Researcher: The target is a sulfurtransferase from Actinomycetes, possibly one domain of it: MGVNYMVVAMDPTQQMIDAEAFLQAAQRRWPGCQAVVEDPATHISDATVVSPPDAPPFSVIHFPDNRFITTDAHPQVAAEIAAWIRSLHPDPSLVLWYTDEGFTGHTVLTPGITPTQIDHQWVDHRDHDPYTEYPQYVY

The starting binder is this nanobody: QLQLVESGGGLVQAGGSLRLSCTASGSPNLMGWFRQGPGKEREFVAVIFVAIGITYYVDSVKGRFTISRDNAKNTLYLQMNSLKSEDTAVYYCAAYVFGPDSRDYWGKGTRVTVSS

This is the structural model for those sequences.
């Protein structure tokens, strides 16, 4: 497994779907997946989805404030997961970013964004300093 | 294996302050603090996403507690101000490492007692 990717609700006043809705959506998207509710006394994350046994392996992990969803999927599948997460949120004012665990870049997930667009619209943070360009979200 | 070592707990009067520290032996993706008060279940206090610095807090500590990290020392801090008796608990440092064997890591805890 290589680099992890994530979808983040960048505005601290906004949220993505909660753990229950996330697990239900994942079960519809990946029939046969494992959908696990985590114990809040022993886990930082609150829900985990593991890909079906007959598919390439990946996990998608949801966190309690409804602002982070992460995946260890390979880049092509990670972009598909990010597009799927965006599709679950019809509110166009919800600010979602796709990024990696090193915060080396991001793509703004606009409504209807495709996996190809996610890859092509990636903003490299070595060329675009997020602390300067997005001070309302990154500080 | 990632190891977490807490320090900074102690006895403090209500209205006082303490700073908890947690040193990690590796490079976790998320770090945070949980606490367990007498007779209660462990509860979330604060988390920081290490790479981007985004934080979130349980409502009861907002404005009083600040989570921060010193990347050079690989150390997580929890600055606790305006302490109340209900903040009395064992405070646990926690970390989350992404990957195929994603898992949580927990410290042994440090005790904070707030006296009236």
């Amino acid at each position: 497994m290589g680099v992890n990717y994530m979808v983040v609700a960048m505005d601290p006043t906004q949220q993505m779907i909660d753990a229950e809705a996330f697990l239900q959506a994942a079960q519809r998207r990946w029939p046969g997946c494992q959908a696990v509710v985590e114990d809040p006394a022993t886990h930082i994350s609150d829900a985990t989805v593991v890909s079906p046994p007959d598919a390439p392996p990946f996990s998608v992990i949801h966190f309690p404030d409804n602002r982070f969803i992460t995946t260890d999927a390979h880049p092509q599948v990670a972009a598909e997961i990010a597009a799927w997460i965006r599709s679950l949120h019809p509110d166009p004012s919800l600010v979602l970013w796709y990024t990696d665990e090193g915060f080396t870049g991001h793509t703004v997930l606009t409504p209807g964004i495709t996996p190809t667009q996610i890859d092509h619209q990636w903003v490299d943070h070595r060329d675009h300093d997020p602390y300067t360009e997005y001070p309302q979200y990154v500080y | 294996q990632l190891q977490l070592v807490e320090s900074g707990g102690g006895l403090v009067q209500a209205g006082g302050s303490l700073r908890l520290s947690c040193t990690a032996s590796g490079s976790p993706n998320l770090m945070g603090w949980f606490r367990q008060g007498p007779g209660k279940e462990r509860e979330f206090v604060a988390v920081i996403f290490v790479a981007i610095g985004i934080t979130y807090y349980v409502d009861s500590v907002k404005g009083r507690f600040t989570i921060s990290r010193d990347n050079a020392k690989n150390t997580l801090y929890l600055q606790m101000n305006s302490l109340k008796s209900e903040d009395t608990a064992v405070y646990y440092c926690a970390a989350y490492v992404f990957g195929p064997d994603s898992r949580d890591y927990w410290g042994k805890g440090t005790r904070v007692t707030v006296s009236s």

Modeller: Every structure and outcome here is a computed prediction, with nothing measured in a lab.

Researcher: The first variant is I54D+A95Y. The binder's Ile54, in CDR2 (numbering sequentially along each chain), rests against target Met10, while Ala95 in CDR3 grazes target Ile44. What happens?

Modeller: Predicted affinity falls, so the starting design remains the current lead. Asp54 contacts the target's Phe68 and forms a salt bridge with its Arg67, but lies near its Asp65, a possible source of repulsion. Tyr95 adds bulk without improving contact, so either mutation could be responsible.

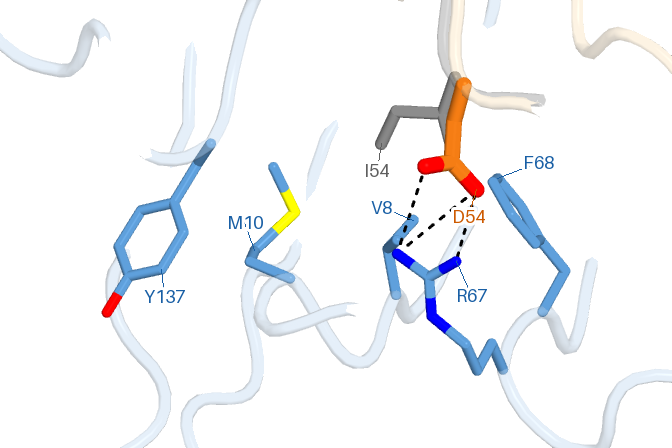
I54D near target Met10, Arg67 and Phe68, with the old side chain gray, the new one orange and target residues blue. The close-ups each come from a single predicted structure, whose polar contacts are dashed; only those that persist from model to model count as bonds in the text.

Researcher: What about P100Y, at a CDR3 proline that brushes target Asp72?

Modeller: Predicted affinity hardly moves, and proline stays. The tyrosine finds no lasting partner on the target, which may be why.

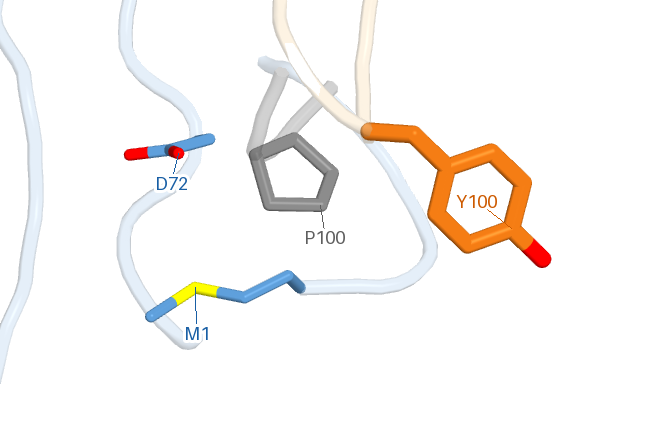
P100Y with target Met1 and Asp72.

Researcher: Just past CDR2, binder Tyr56 lies against target Asp65. How does Y56R fare?

Modeller: Modelled binding is about the same, so it isn't kept. Arginine holds that contact and adds a salt bridge to Asp65, whose benefit may be offset by the cost of stripping water from the charges.

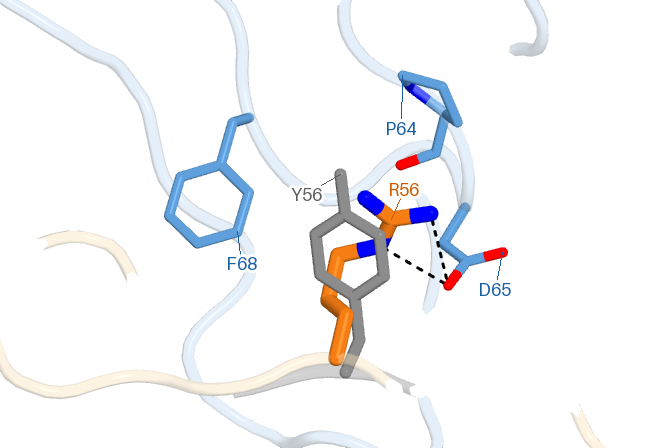
Y56R beside target Pro64, Asp65 and Phe68.

Researcher: In CDR3, Asp104 touches target His43 and Ile44, hydrogen bonding to the latter's backbone. What does D104Q do?

Modeller: It is predicted to stabilize the complex, and this variant becomes the current lead. Glutamine keeps those interactions and adds a hydrogen bond to the backbone of target Thr42. Its longer reach and ability to donate hydrogen bonds probably suit this loop.

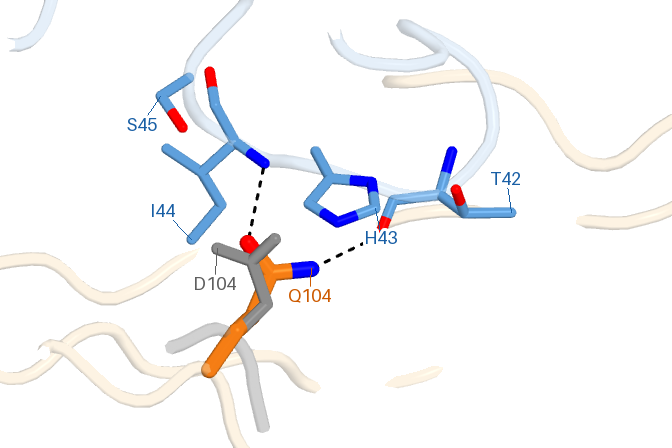
D104Q alongside target Thr42, His43 and Ile44.

Researcher: And A51G? This CDR2 alanine sits against target Gly102, and its backbone hydrogen bonds to target Tyr131.

Modeller: That is predicted to impair binding, so alanine stays. Glycine only skims target Glu101, Phe103 and Tyr131. Removing the methyl group likely costs packing and loosens the loop.

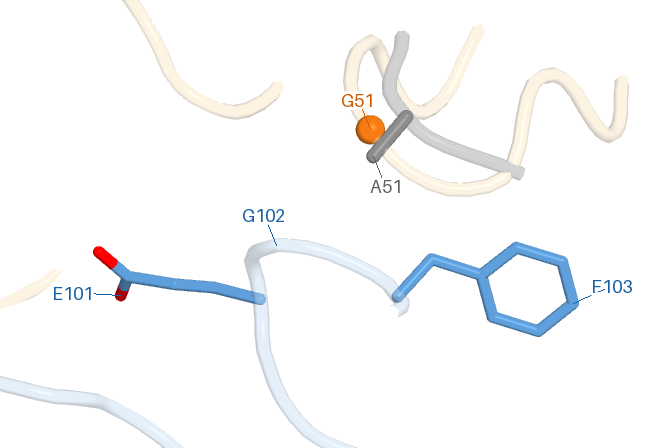
A51G with target Glu101, Gly102 and Phe103.

Researcher: Next is V47T+I54V. In the current lead, Val47 lightly touches target Ile44, and Ile54 leans on target Phe68.

Modeller: Predicted affinity falls, and both are dropped. The new residues make similar contacts, and binder Ala94 and Tyr96 gain target Ile44. However, binder Phe49 loses target Phe63 and binder Ala51 loses target Gly102, suggesting that CDR2 sits less well.

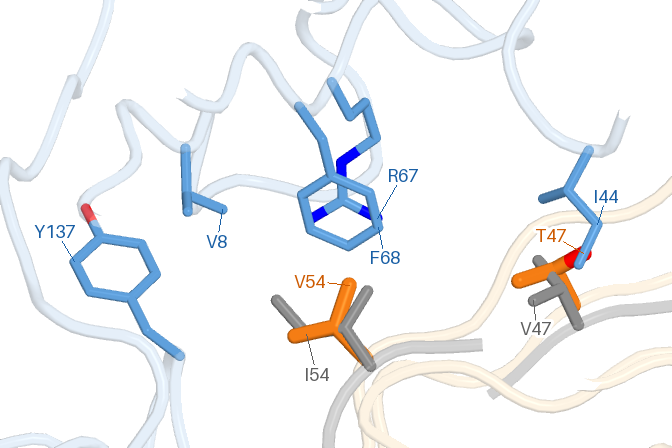
V47T+I54V near target Ile44, Arg67 and Phe68.

Researcher: Binder Tyr56 now touches target Pro64 and Asp65. What if Y56F removes its hydroxyl?

Modeller: Predicted binding is essentially unchanged, and the current lead stands. The ring meets target Asp65 and Arg67, while binder Ala94 gains target Ile44 and binder Ile54 leaves target Phe68. The hydroxyl seems dispensable.

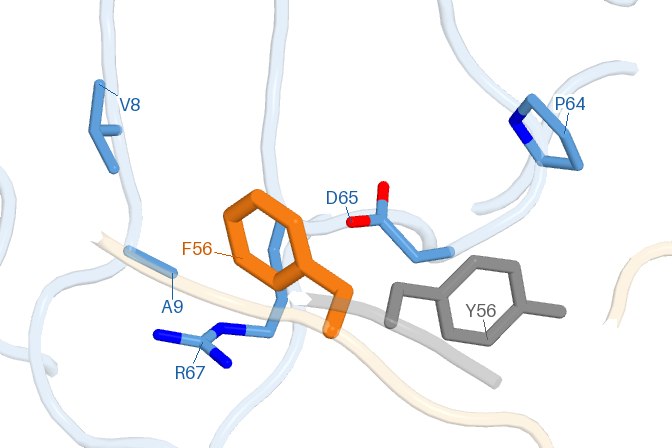
Y56F beside target Pro64, Asp65 and Arg67.

Researcher: How about A51H+Q104L? Binder Ala51 engages target Gly102 and Tyr131, and binder Gln104 holds the target loop from Thr42 to Ile44.

Modeller: The pair is predicted to destabilize the complex and is set aside. His51 preserves alanine's contacts, but Leu104 scarcely reaches the loop, and binder Trp106 loses target Thr42. Losing glutamine's hydrogen bonds is a plausible cause, though histidine may contribute.

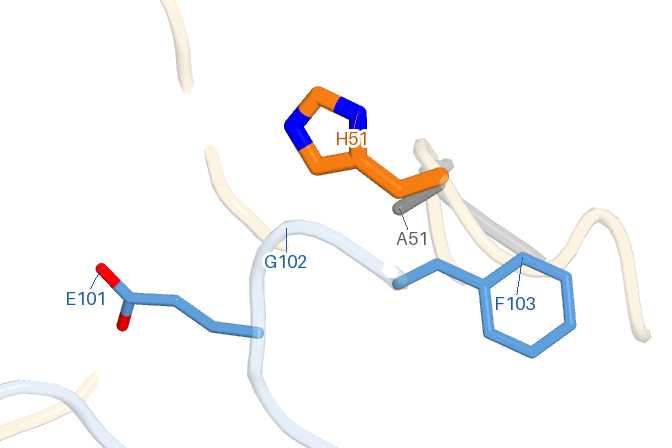
A51H with target Glu101, Gly102 and Phe103.

Researcher: Take F49Y+Y56F. Phe49 in CDR2 nestles against target Phe63 and Phe68, and binder Tyr56 against target Pro64 and Asp65.

Modeller: Predicted affinity falls, so neither is adopted. Tyr49 trades target Phe63 for Met6, and Phe56 trades target Pro64 for Phe68. Binder Ala51 also loses target Gly102. Since Y56F alone is neutral, F49Y is the likelier cause, perhaps because its hydroxyl fits poorly among nonpolar side chains.

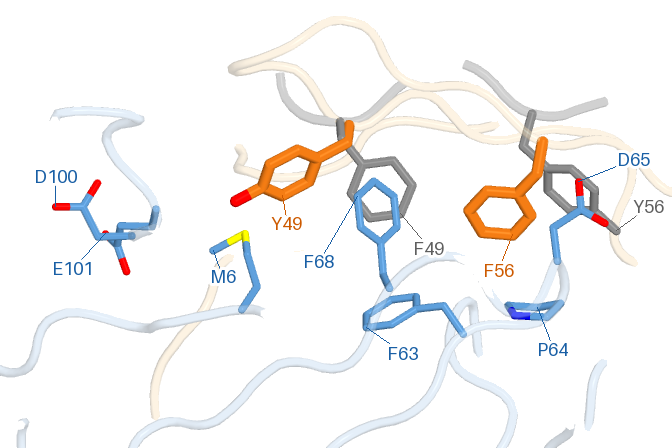
F49Y+Y56F among target Met6, Phe63, Asp65 and Phe68.

Researcher: What of I52L+Q104T? Ile52 in CDR2 contacts target Met10, Phe68 and Phe103, while binder Gln104 hydrogen bonds to target Thr42 and Ile44.

Modeller: Together they are predicted to impair binding, and are discarded. Leu52 keeps target Phe103 and gains Val8, but gives up Met10 and Phe68. Thr104 retains only its interactions with target Ile44. Leucine's different branching and threonine's shorter reach could both matter.

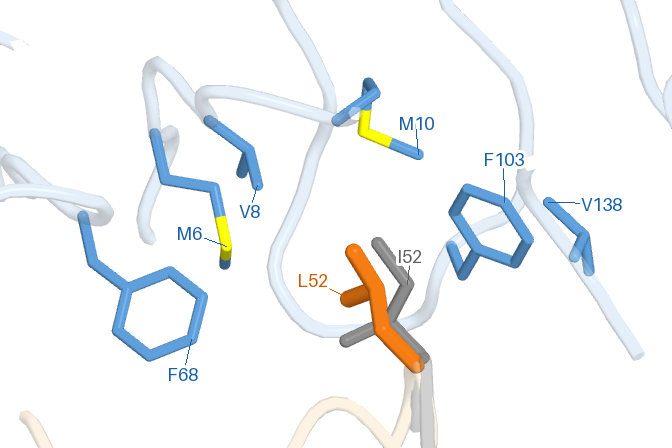
I52L amid target Val8, Met10, Phe68 and Phe103.

Researcher: And I54L+G99N? Binder Ile54 rests on target Phe68, and Gly99 in CDR3 just brushes target Asn4 and Asp72.

Modeller: Predicted affinity falls, leaving the current lead in place. Both replacements touch what their predecessors did, so the contacts offer no explanation.

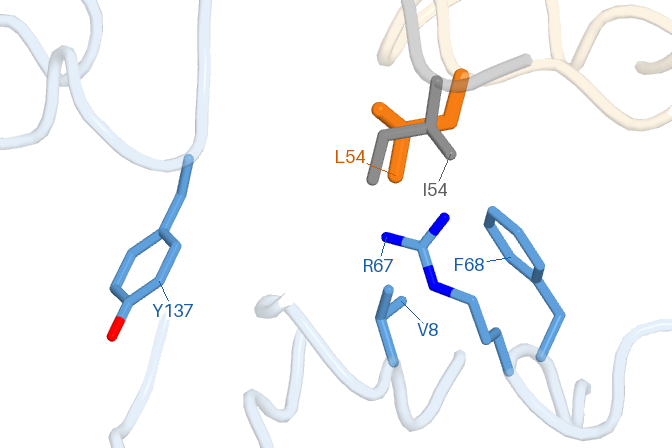
I54L near target Val8, Arg67 and Phe68.

Researcher: Leu30 in CDR1 meets target Phe63, and Phe98 in CDR3 meets target Asn4 and Glu101. How does L30V+F98L do?

Modeller: Predicted affinity rises, and both join the current lead. Val30 lies against target Ile44, and Leu98 against target Asn4 and Thr70. Binder Asn29 now reaches target Glu101, and binder Tyr96 target Ile61. Smaller hydrophobic side chains may let the loops settle better, though neither mutation can be credited alone.

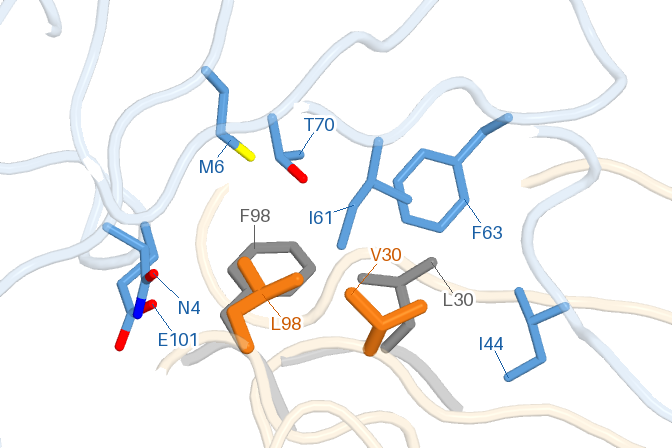
L30V+F98L with target Asn4, Ile44, Phe63 and Thr70.

Researcher: Consider F49M+I52V. Binder Phe49 touches target Phe63 and Phe68, while binder Ile52 spans target Val8, Met10, Phe68 and Phe103.

Modeller: This is predicted to destabilize the complex severely, and isn't kept. Met49 reaches the same rings, but Val52 retains only target Phe103. Binder Ala51 and Ile54 also lose target Gly102 and Phe68, respectively. Removing a ring and shortening a neighbour probably leaves this hydrophobic patch poorly covered.

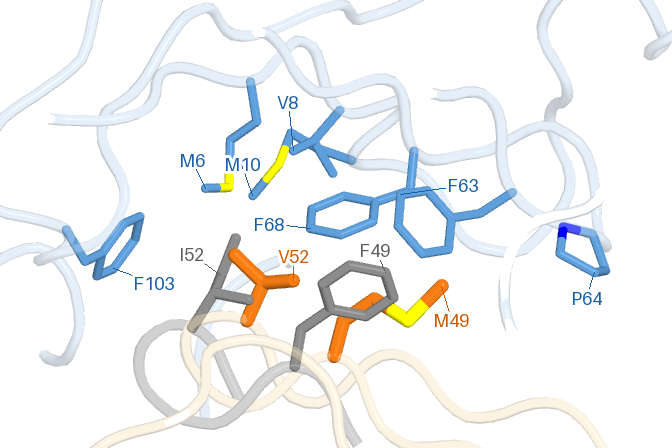
F49M+I52V among target Met10, Phe63, Phe68 and Phe103.

Researcher: What happens with N29S+Y96L? Asn29 in CDR1 contacts target Glu101, and Tyr96 in CDR3 contacts target Ile61.

Modeller: The variant is predicted to improve binding and becomes the current lead. Ser29 adds a hydrogen bond to target Glu101, Leu96 settles on target Phe63, and binder Ile54 regains target Met10. Together these may outweigh binder Arg42 losing its hydrogen bond to target Ala41 and binder Val47 leaving target Ile44.

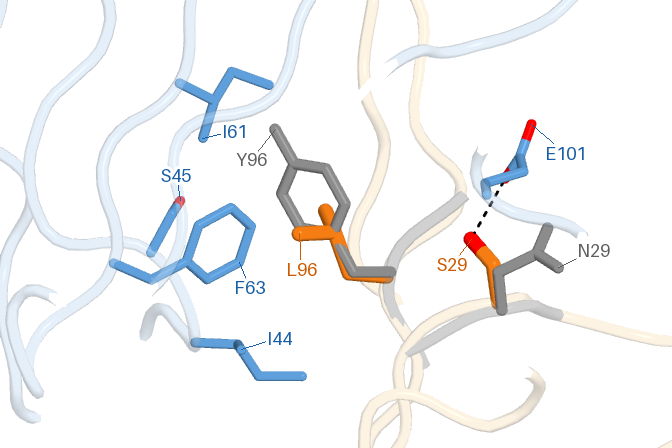
N29S+Y96L beside target Ile61, Phe63 and Glu101.

Researcher: And S29R+T55V? Binder Ser29 has that bond to target Glu101, and Thr55 in CDR2 grazes target Arg67.

Modeller: Predicted affinity stays roughly level, so neither is retained. Arg29 touches Glu101 without the hydrogen bond, and Val55 has no consistent partner. Charge attraction, or binder Val47 regaining target Ile44, may compensate.

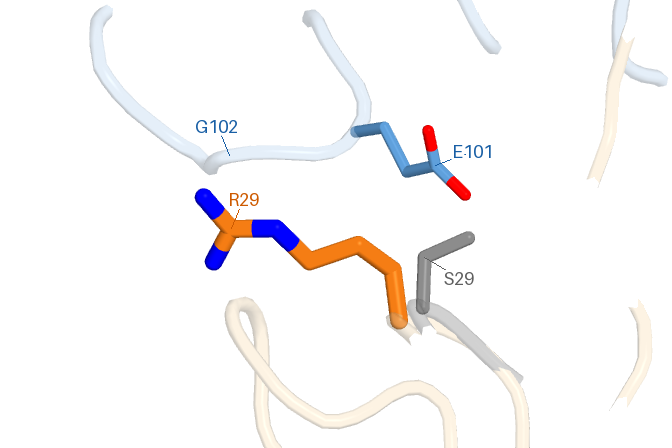
S29R with target Glu101 and Gly102.

Researcher: Which design comes out best overall?

Modeller: The one carrying N29S+L30V+Y96L+F98L+D104Q, with a confidently modelled interface and predicted binding far better than at the start: QLQLVESGGGLVQAGGSLRLSCTASGSPSVMGWFRQGPGKEREFVAVIFVAIGITYYVDSVKGRFTISRDNAKNTLYLQMNSLKSEDTAVYYCAALVLGPDSRQYWGKGTRVTVSS

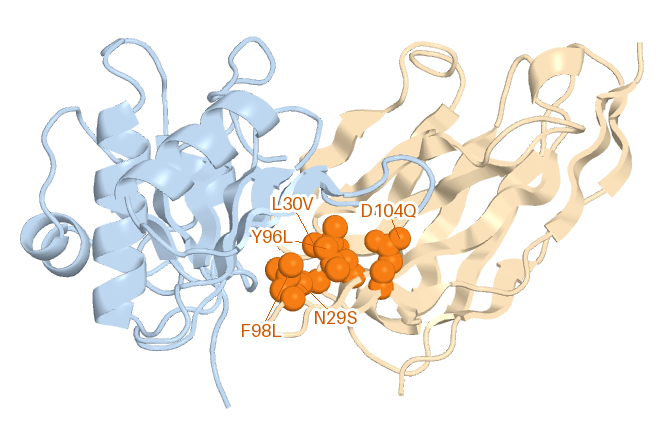
The final complex, with the target pale blue, the binder pale orange and side chains that differ from the start as orange spheres.

Researcher: So what does this target want from a binder?

Modeller: The predictions favor hydrophobic cover for the target's Met10, Phe63, Phe68 and Phe103, supplied by binder Phe49, Ile52 and Ile54, with Ala51 against target Gly102. Avoid glycine at binder position 51, and be wary of even conservative swaps at 49, 52 and 54: every variant changing them fares worse, though each carries another mutation.

Along the target's Thr42 to Ile44 loop, they favor binder Gln104, a long neutral side chain that hydrogen bonds to backbone, over variants with leucine or threonine there. They also favor the binder's compact aliphatic Val30, Leu96 and Leu98, and its small polar Ser29 facing target Glu101, all supported as pairs. Binder positions 56 and 100 tolerate the changes tried, but neither a salt bridge at 56 nor a ring at 100 raises predicted affinity.